# Mutating a nanobody against a flavodoxin-like protein

The target is a bacterial flavodoxin-like domain-containing protein.

Target sequence: MKVLIIYHSEHHGNTEKIAKVISSALDAELIKSQNIDIDNVDQYDLIGFGSGIYHGSFHQDVHSFIDTLPEQVGKKSFVFSTTGSKAYSARAHETFKSKLKEKGFEVIGEFSCLGFDTALSSEGINKGRPNAEDLKAAKEFAKGLKYL

Starting nanobody, numbered sequentially along the chain: EVQLVESGGGLVQPGGSLRLSCAASGFTISDYFMSWVRQAPGKGLEWIGRISKGGNLYYNPSLKSLVTISRDNSKNTLYLQMNSLRAEDTATYYCAKSDYGLLSLPPQRSDFDYWGQGTTVTVSS

Computed backbone of the complex, before any changes:
Amino acid sequence: MKVLIIYHSEHHGNTEKIAKVISSALDAELIKSQNIDIDNVDQYDLIGFGSGIYHGSFHQDVHSFIDTLPEQVGKKSFVFSTTGSKAYSARAHETFKSKLKEKGFEVIGEFSCLGFDTALSSEGINKGRPNAEDLKAAKEFAKGLKYL
Amino acid sequence: EVQLVESGGGLVQPGGSLRLSCAASGFTISDYFMSWVRQAPGKGLEWIGRISKGGNLYYNPSLKSLVTISRDNSKNTLYLQMNSLRAEDTATYYCAKSDYGLLSLPPQRSDFDYWGQGTTVTVSS
Repeated sequence: MKVLIIYHSEHHGNTEKIAKVISSALDAELIKSQNIDIDNVDQYDLIGFGSGIYHGSFHQDVHSFIDTLPEQVGKKSFVFSTTGSKAYSARAHETFKSKLKEKGFEVIGEFSCLGFDTALSSEGINKGRPNAEDLKAAKEFAKGLKYL
Repeated sequence: EVQLVESGGGLVQPGGSLRLSCAASGFTISDYFMSWVRQAPGKGLEWIGRISKGGNLYYNPSLKSLVTISRDNSKNTLYLQMNSLRAEDTATYYCAKSDYGLLSLPPQRSDFDYWGQGTTVTVSS
């Protein structure tokens, strides 16, 4: 099973930490959203999309990549995020999953966890997140995807 | 001590074939992503392809028809078979080790934990 993970990660590297754990569990290729130079995903059986949550949404780079793709009838996908608050991730996930389904993807799973967030103060919230327990949860999530 | 030693380079005529080897020591190659990368004289790095921990093969689409990557876990050795060689395939060829299959385009040396010293292939009529 060939797997690609496309992700956007902010200053603290929260989403990148999760993407790397999922990649190890799935034996996947990783591409940062800033470095996307592919217009064809036909070789991949499963595509993961990861982002931090910005104003209740996944980052524009990940949205824009979906917009550039041709119709993806029945291509399997999953989504993941890191967030300062899980309330914001739920809305962002629903919006992004709907976009994937409109492009023809099948969404087979989703994952989210807290991440260290300094948007409101330099001391921030969720210091130390993602932590070892978060990484273990991401690993178990990814393992579940292998047995569709 | 981690070592990667490439071999099999040399002078070859256009249309010819070569098989490059990368002997690894100090680690087990099937525990990591193993890649082939090349650098033509005066050019940047070009990613050729990689074999994942589980044995999945990923290739640069522009080179896929010309190259085959394989590994022999019993010899702890990575291979690159090249066919129908052209003058533009003249380069130093490196093998590289990484924990993840992170794909930068173009590749950066910092994408990999360890690099071999390279073996030079010259395609000349």

All structures and outcomes here are computed rather than measured, with each effect drawn from a comparison of predicted interfaces.

1. The first mutation, tyrosine in place of Leu57 in the binder's CDR2, lowers predicted affinity. Either residue hydrogen-bonds to target Lys2 through its backbone, so the contacts do not explain the loss. The starting design remains the parent, the best design so far on which each candidate is built.

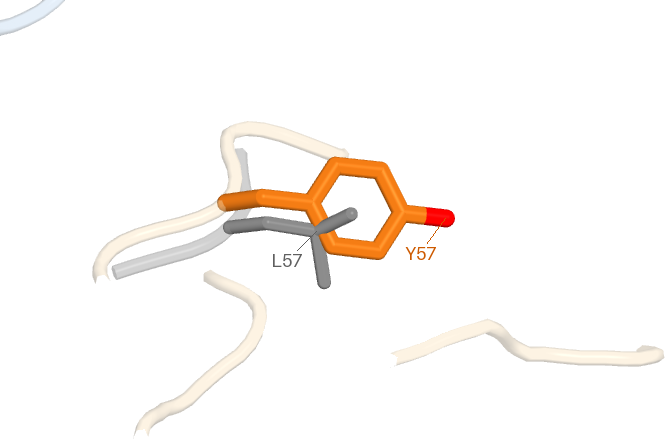
Tyrosine (new, orange) in place of Leu57 (old, gray), with no target residue (blue in the close-ups) near enough to draw. Here and below, any dashes link polar atoms that lie close in one sampled model; the discussion ignores those that don't recur across predictions.

2. With arginine in place of Ser52 and aspartate in place of Tyr58, both in CDR2, the binder is predicted to fall far short of the parent. Ser52 hydrogen-bonds to target Asp27, while Tyr58 rests against target Lys2, Glu29 and Tyr44. The candidate cannot be placed reliably, and this comparison cannot apportion blame. Both mutations are dropped.

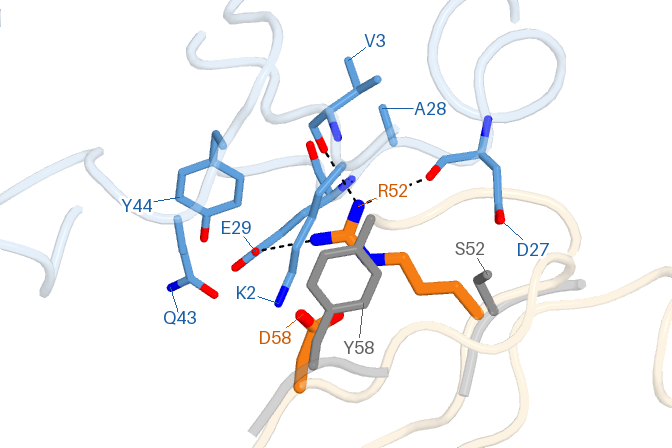
Arginine and aspartate in place of Ser52 and Tyr58, with target Lys2, Asp27, Glu29 and Tyr44.

3. Versus the parent, a candidate with tyrosine in place of Ser104 in CDR3 is predicted to bind better. Serine only grazes target Asn35, whereas the ring lies against Asn35 and Asp37, probably burying more surface. Elsewhere, binder Phe33, Lys53 and Leu103 gain packing, and Leu57 loses its backbone bond. This becomes the parent.

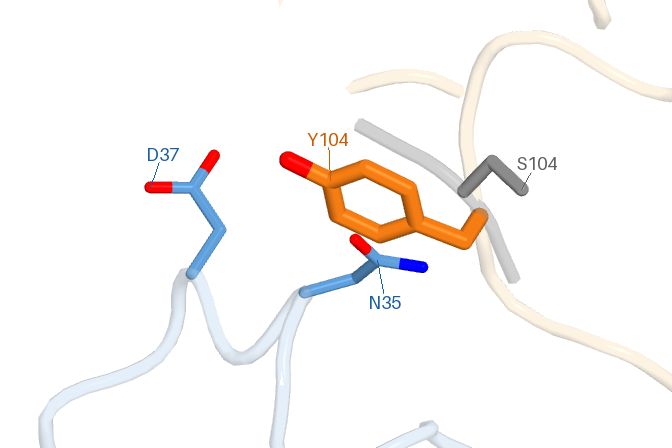
Tyrosine in place of Ser104, with target Asn35 and Asp37.

4. The sequence containing glutamine in place of Leu103 in CDR3 is expected to bind about as tightly as the parent. Both residues touch target Glu29 and Ile31 and form a backbone hydrogen bond with Leu30, suggesting that this strand does not require a hydrophobic partner. Leucine stays.

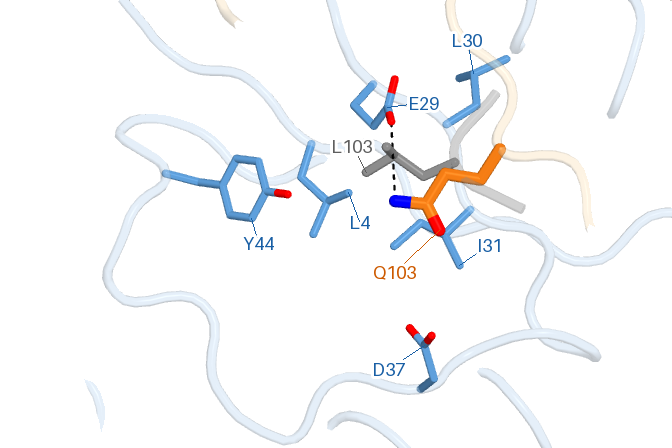
Glutamine in place of Leu103, with target Glu29, Leu30 and Ile31.

5. Lysine in place of Phe33 in CDR1 leaves predicted affinity about the same. Packing against target Asp27 and Ala28 gives way to salt bridges with Asp27 and Glu29 and a hydrogen bond to the Ala28 backbone. The cost of stripping water from these charges may cancel the gain. The parent keeps phenylalanine.

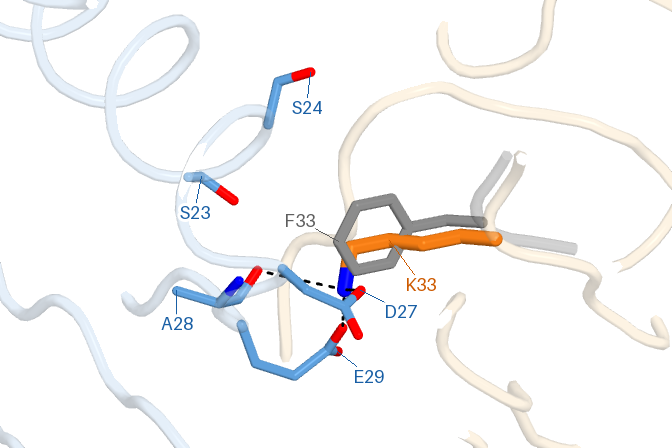
Lysine in place of Phe33, with target Asp27, Ala28 and Glu29.

6. With serine in place of Lys53 in CDR2, the modelled binder greatly underperforms the parent. Lysine hydrogen-bonds to the side chain and backbone of Ser24, in a target helix, and lies along target Asp27. Serine is probably too short to do the same, though its complex is too uncertain to confirm this. Lysine is retained.

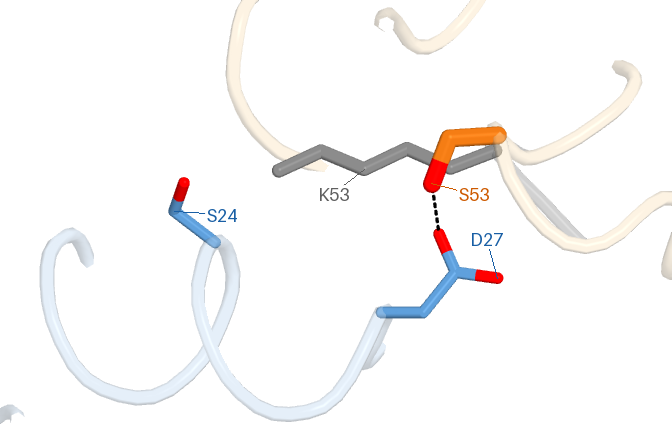
Serine in place of Lys53, with target Ser24 and Asp27.

7. Relative to the parent, lysine in place of Leu102 in CDR3 gives far worse predicted binding and is discarded. Leucine makes a hydrophobic contact with target Leu30, while the candidate finds no dependable position. A positive charge may be unwelcome beside that nonpolar side chain and nearby target Lys32.

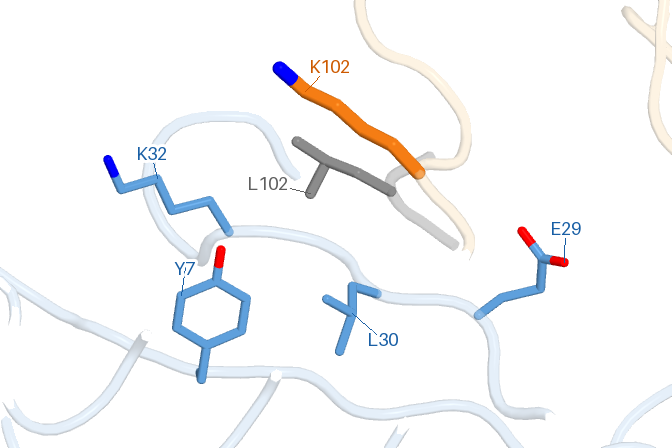
Lysine in place of Leu102, with target Leu30 and Lys32.

8. The sequence containing lysine in place of Tyr58 is predicted to bind far more loosely. The parent's ring touches target Lys2 as well as Glu29 and Tyr44, so repulsion between the lysines is plausible, although there is no trustworthy structure to check. Tyrosine stays.

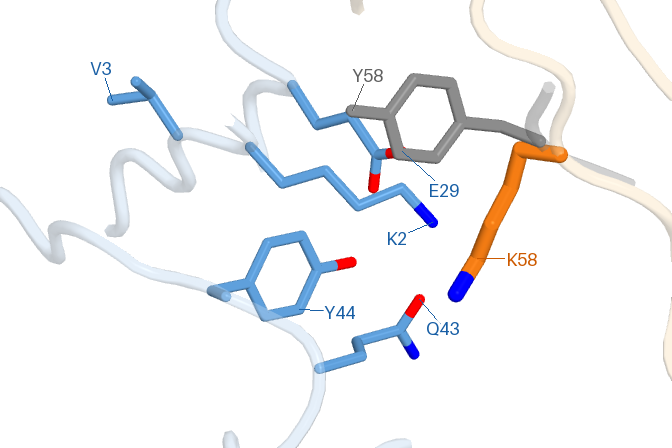
Lysine in place of Tyr58, with target Lys2, Glu29 and Tyr44.

9. Arginine in place of Ser52, now alone, severely compromises predicted affinity and is rejected. Arginine might seem a natural partner for target Asp27, but no convincing complex emerges, perhaps because it cannot fit where serine makes its hydrogen bond. This mutation could account for the second candidate's loss, leaving the effect of aspartate at binder position 58 unknown.

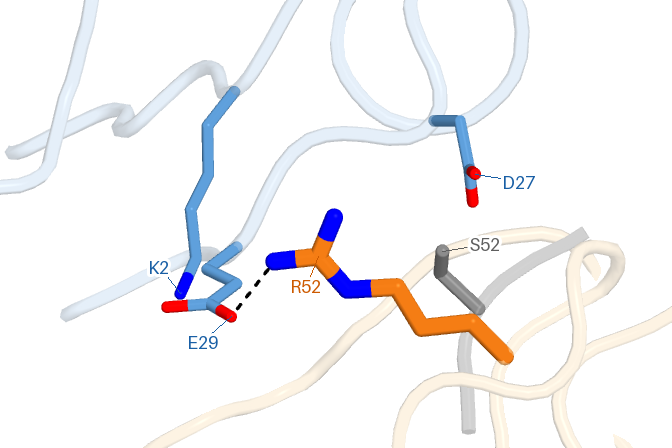
Arginine in place of Ser52, with target Lys2, Asp27 and Glu29.

10. With lysine in place of Tyr100 in CDR3, the binder is predicted to trail far behind the parent. Tyrosine hydrogen-bonds to target Lys20 and nestles against it and Leu30. The candidate's placement is unresolved, but removing the ring and bringing like charges together could both hurt. The parent stands.

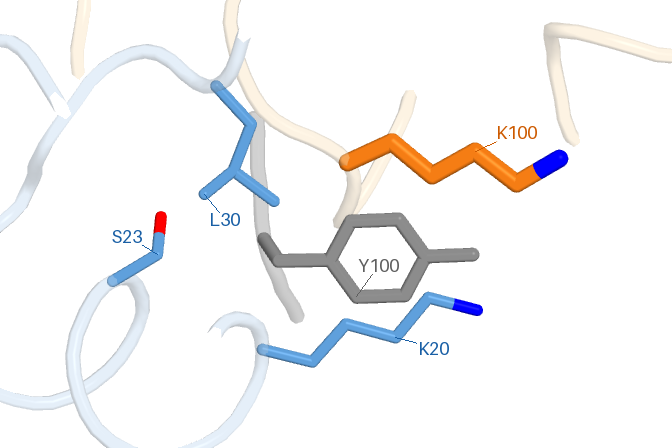
Lysine in place of Tyr100, with target Lys20, Ser23 and Leu30.

11. Versus the parent, glycine in place of Leu103 gives better predicted binding. The backbone bond to target Leu30 survives, although binder residues 102 and 103 lose their packing. Binder Gly101 switches its backbone partner from target Leu30 to Ala28, and binder Asp99 gains a hydrogen bond to target Ser24. Removing the side chain seems to let CDR3 settle more favorably. This is the new parent.

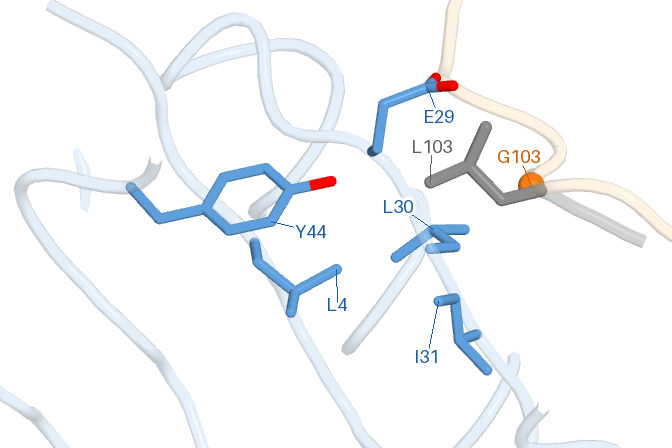
Glycine in place of Leu103, with target Glu29, Leu30 and Ile31.

12. The sequence containing phenylalanine in place of Tyr104 and histidine in place of Leu105 is predicted to bind more tightly. Tyr104 in this parent leans on target Ile38, and phenylalanine reaches Ile31 too, a sensible match for a nonpolar ring. Histidine, like leucine, touches target Asn35. Neither mutation can be credited alone, and both are carried forward.

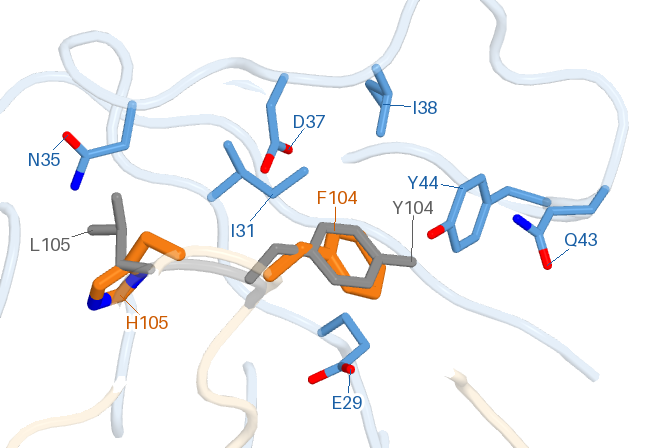
Phenylalanine and histidine in place of Tyr104 and Leu105, with target Ile31, Asn35 and Ile38.

13. Glutamine in place of Gly103 reduces predicted affinity. It adds hydrogen bonds to target Glu29 and Tyr44 and packing against Glu29 and Ile31. However, binder Gly101 returns from target Ala28 to Leu30, and binder Asp99 loses a bond to target Ser24. The loop's arrangement apparently outweighs the local gains, and glycine stays.

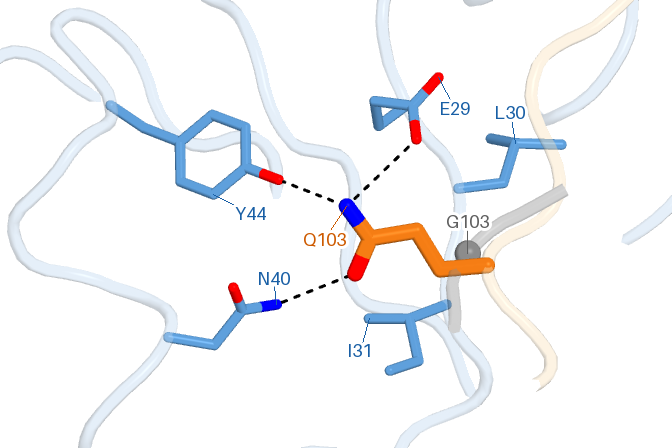
Glutamine in place of Gly103, with target Glu29, Ile31 and Tyr44.

14. With lysine in place of Gly103, the binder is predicted to underperform the parent by a wide margin. Lysine gains packing and a salt bridge to target Asp37, but binder Gly101 again shifts back, and Asp99 loses both its side-chain and backbone bonds to target Ser24. That further loss may explain the steeper decline. The mutation is dropped.

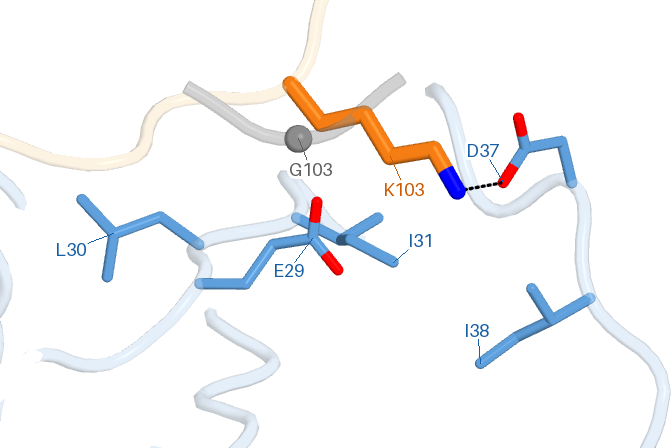
Lysine in place of Gly103, with target Glu29, Ile31 and Asp37.

15. Compared with the parent, a candidate with serine in place of Phe104 is expected to bind about equally well. A hydrogen bond to target Asp37 replaces packing against Ile31 and Ile38 and may compensate for it. Since tyrosine improves on serine in the third candidate, a ring's value here may depend on the surrounding loop. Phenylalanine is kept.

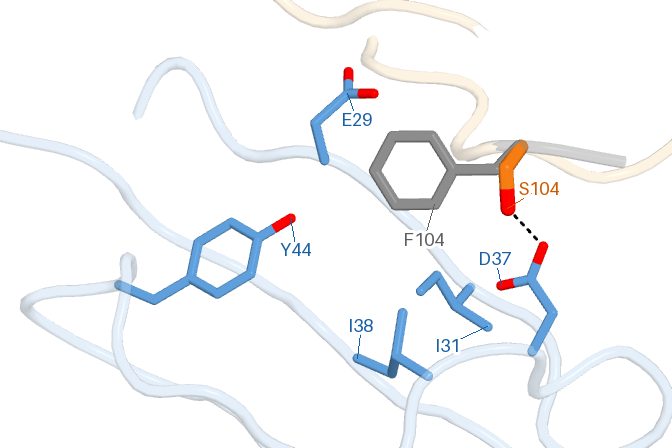
Serine in place of Phe104, with target Ile31, Asp37 and Ile38.

16. The sequence containing tyrosine in place of Gly101 in CDR3 is predicted to bind much more loosely and is set aside. Glycine's backbone hydrogen-bonds to target Ser23 and Ala28. So close an approach probably leaves no room for a ring, though the candidate's own contacts cannot be assigned.

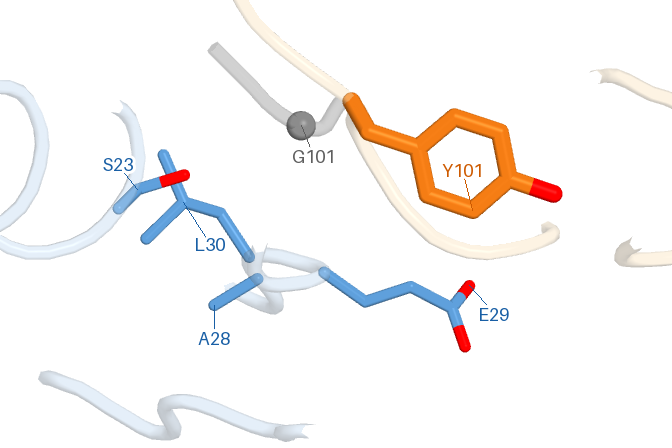
Tyrosine in place of Gly101, with target Ser23 and Ala28.

17. Threonine in place of Tyr58 largely spares predicted affinity. It trades the ring's contacts with target Lys2, Glu29 and Tyr44 for a hydrogen bond to Glu29. This suggests that lysine's penalty here comes from its charge or length rather than the missing ring. The parent is unchanged.

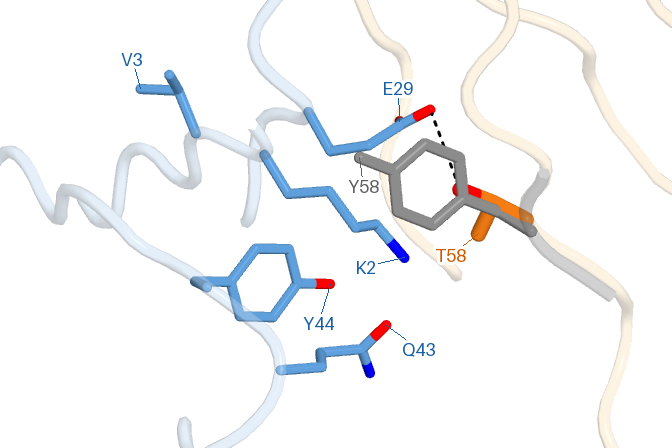
Threonine in place of Tyr58, with target Lys2, Glu29 and Tyr44.

The best design overall is the twelfth candidate, predicted to bind far better than the start. It carries glycine in place of Leu103, phenylalanine in place of Ser104 and histidine in place of Leu105.

Final sequence: EVQLVESGGGLVQPGGSLRLSCAASGFTISDYFMSWVRQAPGKGLEWIGRISKGGNLYYNPSLKSLVTISRDNSKNTLYLQMNSLRAEDTATYYCAKSDYGLGFHPPQRSDFDYWGQGTTVTVSS

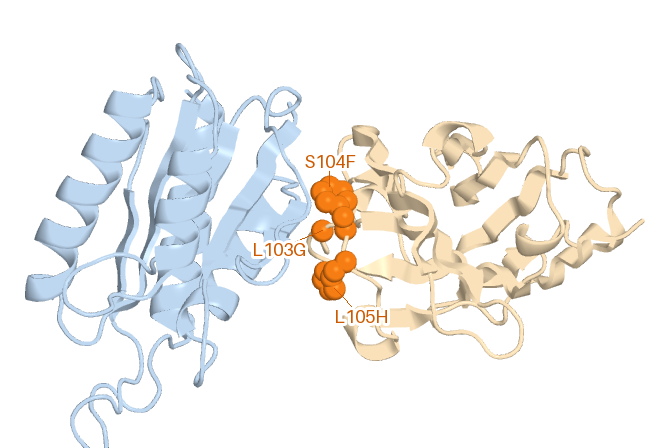
The final complex, with the target pale blue, the binder pale orange and side chains that differ from the start as orange spheres.

The predictions favor a binder that holds target Ser24 and Asp27 with CDR2 and lays its CDR3 backbone along target Ala28 to Leu30. On the binder, that means a small hydrogen-bonding serine at 52, a long lysine at 53, tyrosine at 100 facing target Lys20, and a nonpolar leucine at 102 between glycines at 101 and 103. There is more freedom at 33 (phenylalanine or lysine), 58 (tyrosine or threonine) and, in the final loop, 104 (phenylalanine or serine).

The predictions disfavor bulk at binder positions 52, 101 and 103, a short serine at 53, tyrosine at 57, and lysine at 58, 100, 102 or 103. Above all, they favor preserving the close fit of the CDR3 backbone over adding side-chain contacts that disturb it.